# Fitting a minibinder to a helical patch on UreE

The surface covered here is a helix on the bacterial urease accessory protein UreE, together with the loop and strand that follow it. The helix is mostly hydrophobic where it begins and more polar toward its end. A 63-residue minibinder lies across it, mainly using its own helices 2 and 3.

Target sequence: MILKEILGNVKDFDTKGKAIDKVKISADDRLKRVVRLTSDNGVDIGINLSTETILKDGDVLAEDENSVFVLECLPQDVLVIKPEDIVTMAFAAHSIGNRHAPAVFEQGAMIIEYDYLIAQWLDEHNIPFTRENLVVSNPLKHASHHH

Starting binder sequence: SFEDTPEYRQFKRLVRELREDGVELRPQLLRNLRAAFKAAGEAGMSIDDEALRRLRELIRRSQ

All structures and binding outcomes here are computed predictions, not measurements. Each mutant carries an edit to the binder and is compared with the current lead, the best design up to that point.

## The binder's central face and adjoining loop

After the R26P edit, does binding to the target go down?

Prediction: No, it stays about level. Binder R26 sits in the loop before helix 2, and neither arginine nor proline makes a consistent contact with the target there. The loop appears to tolerate proline's restricted backbone without gaining from it. The starting design remains the current lead.

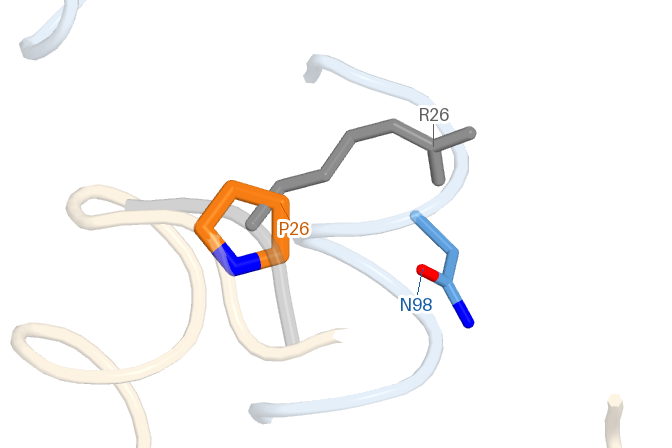
The R26P edit near target N98, with the old side chain in gray, the new one in orange and the target in blue. Dashes in these pictures mark polar contacts in a single prediction; the description keeps to bonds found in a majority of the models.

Does the L33A mutant retain, exceed or fall short of the binding of the current lead?

Prediction: It falls far short. L33, on binder helix 2, rests against target A90 and H94, and with alanine the binder has no reliable placement. Trimming leucine to a methyl group probably leaves a gap against the middle of the target helix. Leucine stays.

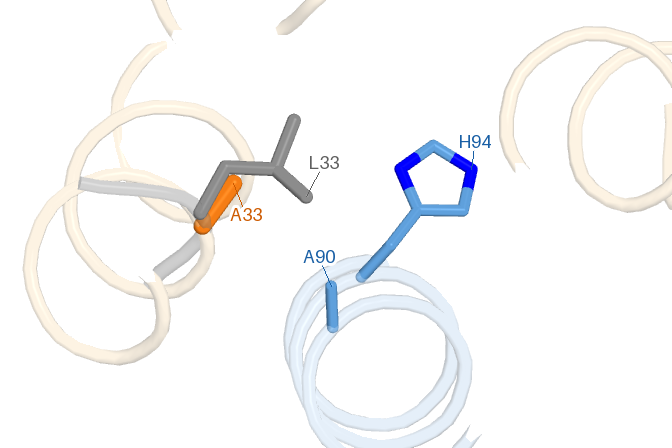
The L33A edit beside target A90 and H94.

Does the I59L mutant show enhanced affinity over the current lead?

Prediction: Yes, it is enhanced. Position 59, on binder helix 3, meets target H94 with either side chain, while binder L58 loses its contact with target F91. These contacts do not explain the gain, though leucine, which branches farther from the backbone, generally suits a helix better. I59L is carried forward.

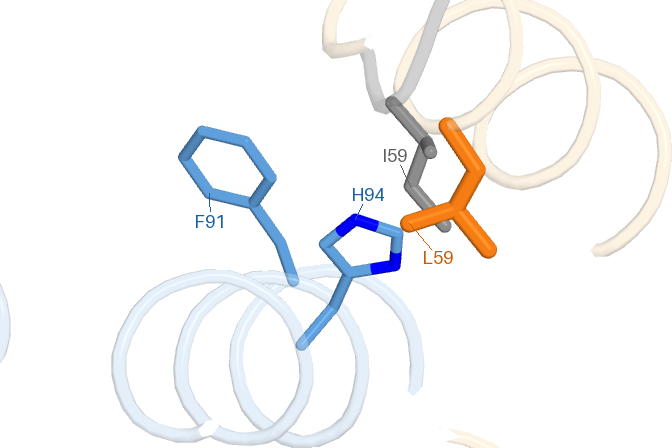
The I59L edit beside target F91 and H94.

Once A36N is introduced, does binding drop?

Prediction: Yes, sharply. The methyl group of A36, on binder helix 2, nestles among target M89, A90 and F105. The mutant's position on the target is uncertain, but asparagine is both larger and more polar, and either property could be costly in this hydrophobic spot. The edit is dropped.

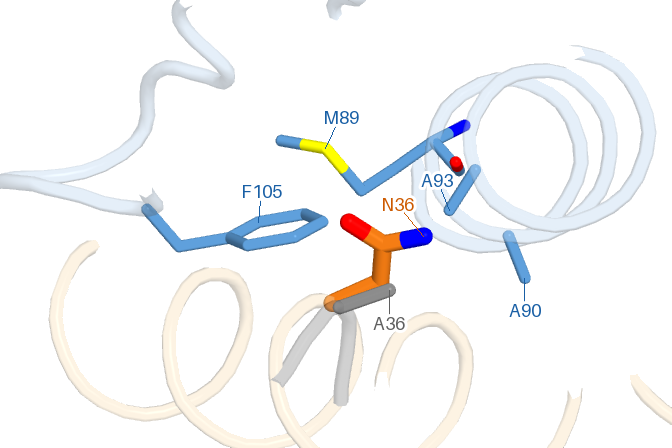
The A36N mutant laid onto the earlier design's pose, with target M89, A90, A93 and F105.

With I59L now in place, does L33A match, surpass or trail the binding of the current lead?

Prediction: It trails by a wide margin. In this lead, binder L33 touches target A90, and shortening it again leaves no dependable bound arrangement. The leucine's bulk seems to matter with either residue at binder position 59, and it is kept.

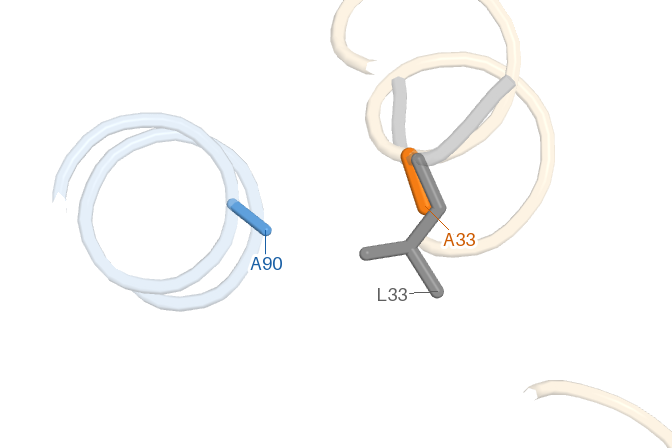
The L33A edit beside target A90.

## Around the start of the target helix

Does the R54W mutant bind more tightly than the current lead?

Prediction: No, binding is greatly diminished. R54, on binder helix 3, only grazes target V87, and the tryptophan mutant cannot be placed with confidence. So light a contact does not explain the loss, although a rigid ring system may be harder to accommodate than a flexible, water-loving arginine. R54 stays.

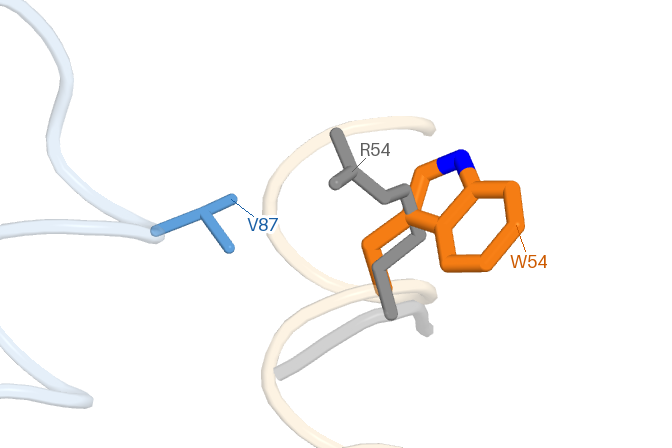
The R54W edit beside target V87.

After the F37L edit, does binding weaken?

Prediction: Yes, it weakens. Position 37, on binder helix 2, contacts target I86 as either phenylalanine or leucine, but neighbouring binder A36 loses touch with target A90. The larger ring may help seat the helix in a way that leucine cannot. The lead keeps F37.

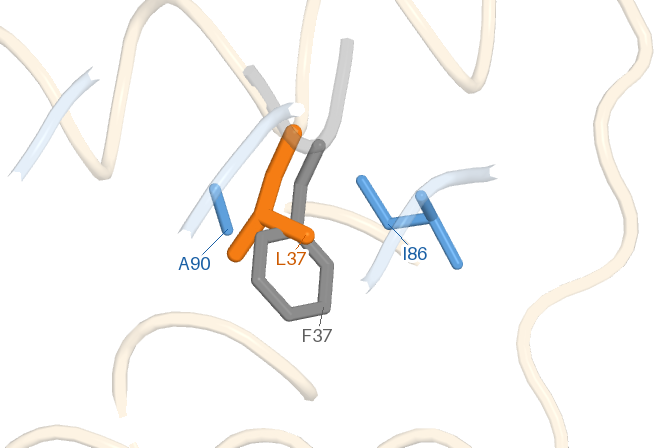
The F37L edit beside target I86 and A90.

Does the A36W mutant keep, improve on or fall below the binding of the current lead?

Prediction: It falls far below. Binder A36 fits against target M89, A90 and F105, whereas tryptophan yields no trustworthy pose. Since tryptophan is largely hydrophobic, a lack of room is the simplest reading of both this result and the asparagine one. Alanine remains.

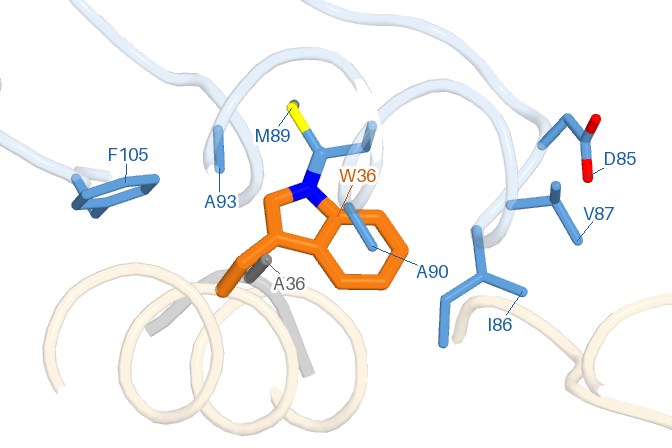
The A36W edit among target D85, I86, V87, M89, A90, A93 and F105.

Does A36V raise affinity above that of the current lead?

Prediction: No, affinity is much lower. Valine is only modestly larger than the alanine facing target M89, A90 and F105, yet the binder again lacks a convincing placement. The helices probably approach too closely to admit it, and valine's weaker preference for helices may add to the cost. The lead is unchanged.

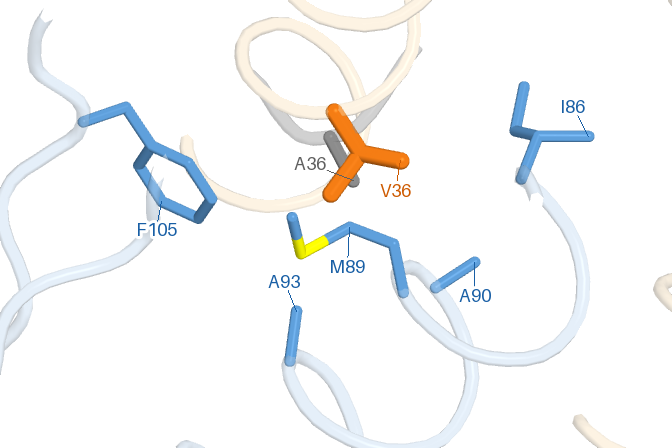
The A36V edit among target I86, M89, A90, A93 and F105.

With the M45I edit, does binding to the target decline?

Prediction: Yes, steeply. M45, in the loop between binder helices 2 and 3, lies against target E84 and D85. Where the mutant sits is unclear. A slender, flexible methionine may follow this edge of the target in a way that branched isoleucine cannot, so similar hydrophobicity need not make a safe swap. M45 is retained.

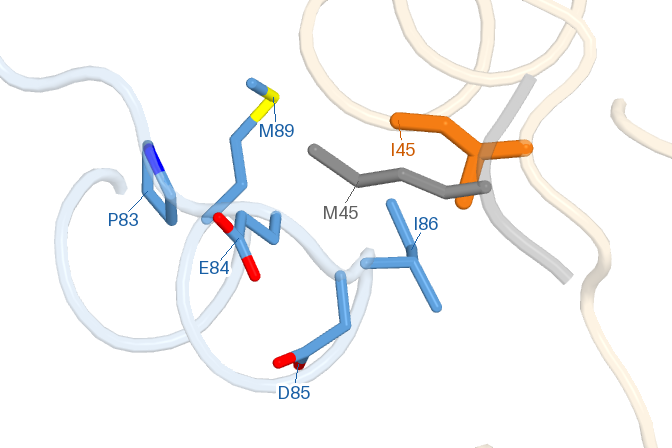
The M45I edit near target P83, E84, D85, I86 and M89.

Does the A39G mutant retain, exceed or fall short of the current lead's binding?

Prediction: It falls short by a large margin. A39, on binder helix 2, just brushes target M89, and the glycine mutant has no well-defined position on the target. That faint contact hardly accounts for the result; glycine's flexibility may instead destabilize the helix. The edit is set aside.

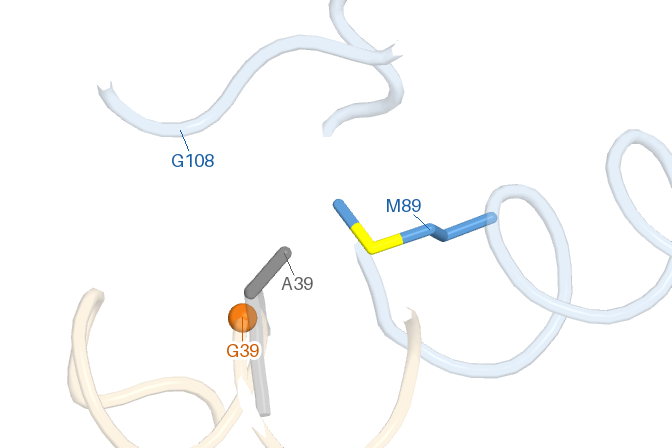
The A39G edit near target M89 and G108.

Is affinity enhanced in the L55I mutant relative to the current lead?

Prediction: Yes, it improves. L55, on binder helix 3, touches target V87 and A90, and isoleucine keeps both while also reaching target I86. Its branch near the backbone may fit this hydrophobic patch more closely. Elsewhere, binder M45 trades target E84 for M89, and binder A36 loses target A90. L55I joins I59L in the lead.

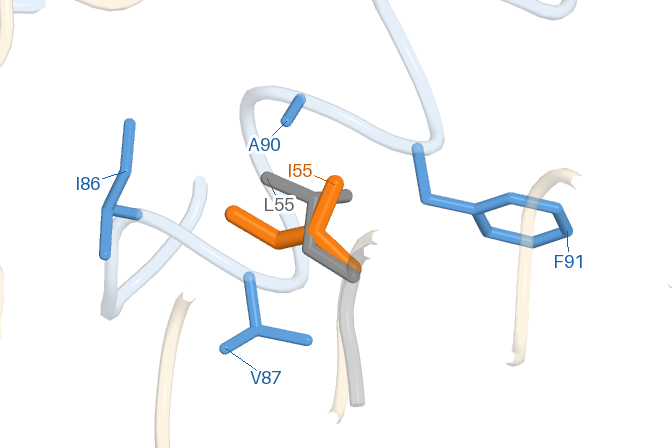
The L55I edit beside target I86, V87, A90 and F91.

After the A40Y edit, does binding go down?

Prediction: Yes, a long way. A40, on binder helix 2, touches target I86. Tyrosine lies against target D85, I86 and M89 and hydrogen bonds to the backbone of the first two. However, binder A36 loses target M89, and binder M45 loses target D85 and M89. The ring seems to win its contacts by displacing its neighbours, so added contacts can be a poor trade. A40 stays.

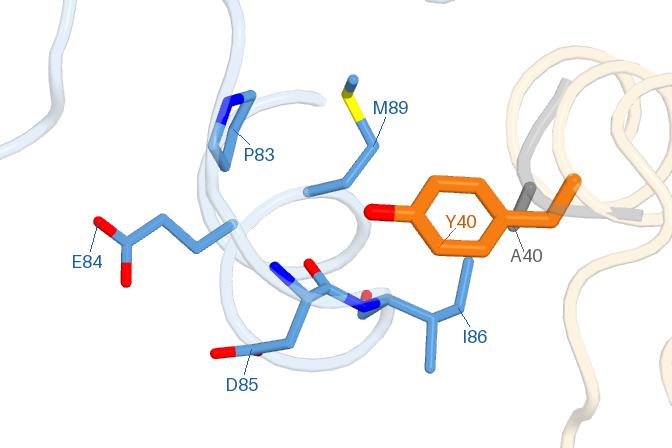
The A40Y edit near target P83, E84, D85, I86 and M89.

## The end of the target helix and the loop beyond

Does the L29A mutant match, surpass or trail the binding of the current lead?

Prediction: It surpasses it by a wide margin. L29, on binder helix 2, contacts target H94, G97 and N98, and alanine keeps only H94 and G97. Binder R26 now rests on target N98 and hydrogen bonds to its backbone in place of its side chain, while the backbone of binder E24 gains a hydrogen bond to target H94.

The smaller residue plausibly lets the binder's loop settle closer to the target. The predicted gain comes even though binder F37 and A40 lose contact with target I86. L29A is carried forward with L55I and I59L.

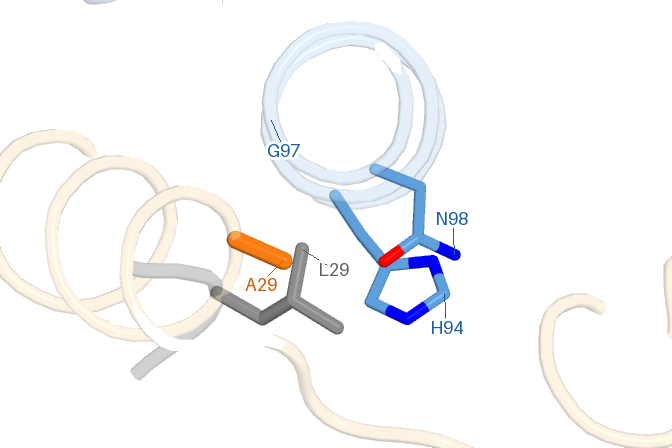
The L29A edit beside target H94, G97 and N98.

Does the N32M mutant show higher affinity than the current lead?

Prediction: No, it is diminished. N32, on binder helix 2, touches target A93 and hydrogen bonds to the backbone of target A93, A101 and A103. Methionine gives up those bonds for nonpolar contact with target A93, A103, F105 and M110. Binder Q28 exchanges its packing against target A101 and P102 for a hydrogen bond to the A101 backbone, and binder F37 and A40 regain target I86. Apparently none of this replaces an amide that satisfies the target's polar backbone groups. N32 is kept.

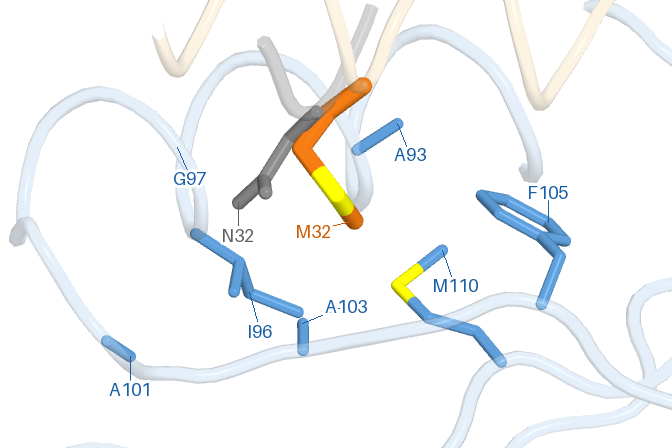
The N32M edit among target A93, I96, G97, A101, A103, F105 and M110.

Once R26D is introduced, does binding fall?

Prediction: No, it holds roughly steady. In the binder's loop, aspartate replaces arginine's contacts at target N98 with a hydrogen bond to target H100. Binder Q28 and R31 pick up target A143, while binder E24 loses its bond to target H94. The gains and losses may simply cancel, and the lead keeps R26.

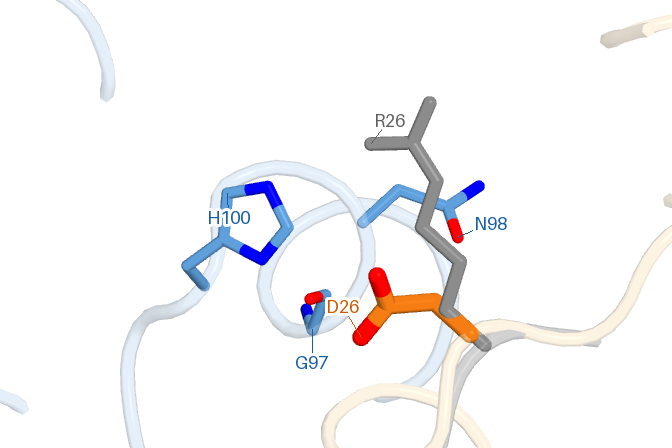
The R26D edit near target G97, N98 and H100.

## The interface as a whole

The best design in the series is L29A/L55I/I59L. It is predicted to bind far better than the starting design, with a confidently modelled interface.

Final binder sequence: SFEDTPEYRQFKRLVRELREDGVELRPQALRNLRAAFKAAGEAGMSIDDEALRRIRELLRRSQ

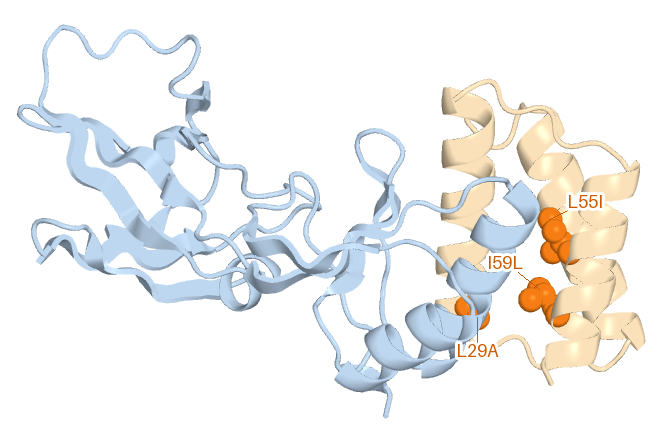
The final complex, with the target in pale blue, the binder in pale orange and the side chains changed by L29A/L55I/I59L as orange spheres.

Along binder helix 2, the predictions favor side chains closely matched in size to the surface. Alanine suits position 29, opposite target H94 and G97, and position 36, opposite target M89 and F105. Between them, position 33 does much better with leucine against target A90 and H94, and position 32 favors an asparagine that can hydrogen bond to the target backbone.

On binder helix 3, they favor hydrophobic residues of particular shapes: isoleucine at 55 against target I86, V87 and A90, and leucine at 59 against target F91 and H94. Binder loop position 26 is more forgiving, accepting proline or aspartate in the designs where each is tried.

The predictions argue against enlarging binder A36, shortening L33 or exchanging the amide of N32 for a nonpolar chain. They also disfavor leucine at binder position 37, glycine at 39, tyrosine at 40, isoleucine at 45 and tryptophan at 54, even where the original residue makes little contact. Overall, they favor a binder that stays small where the helices come close, fills the hydrophobic patches beside those spots, and offers polar partners to the target's exposed backbone.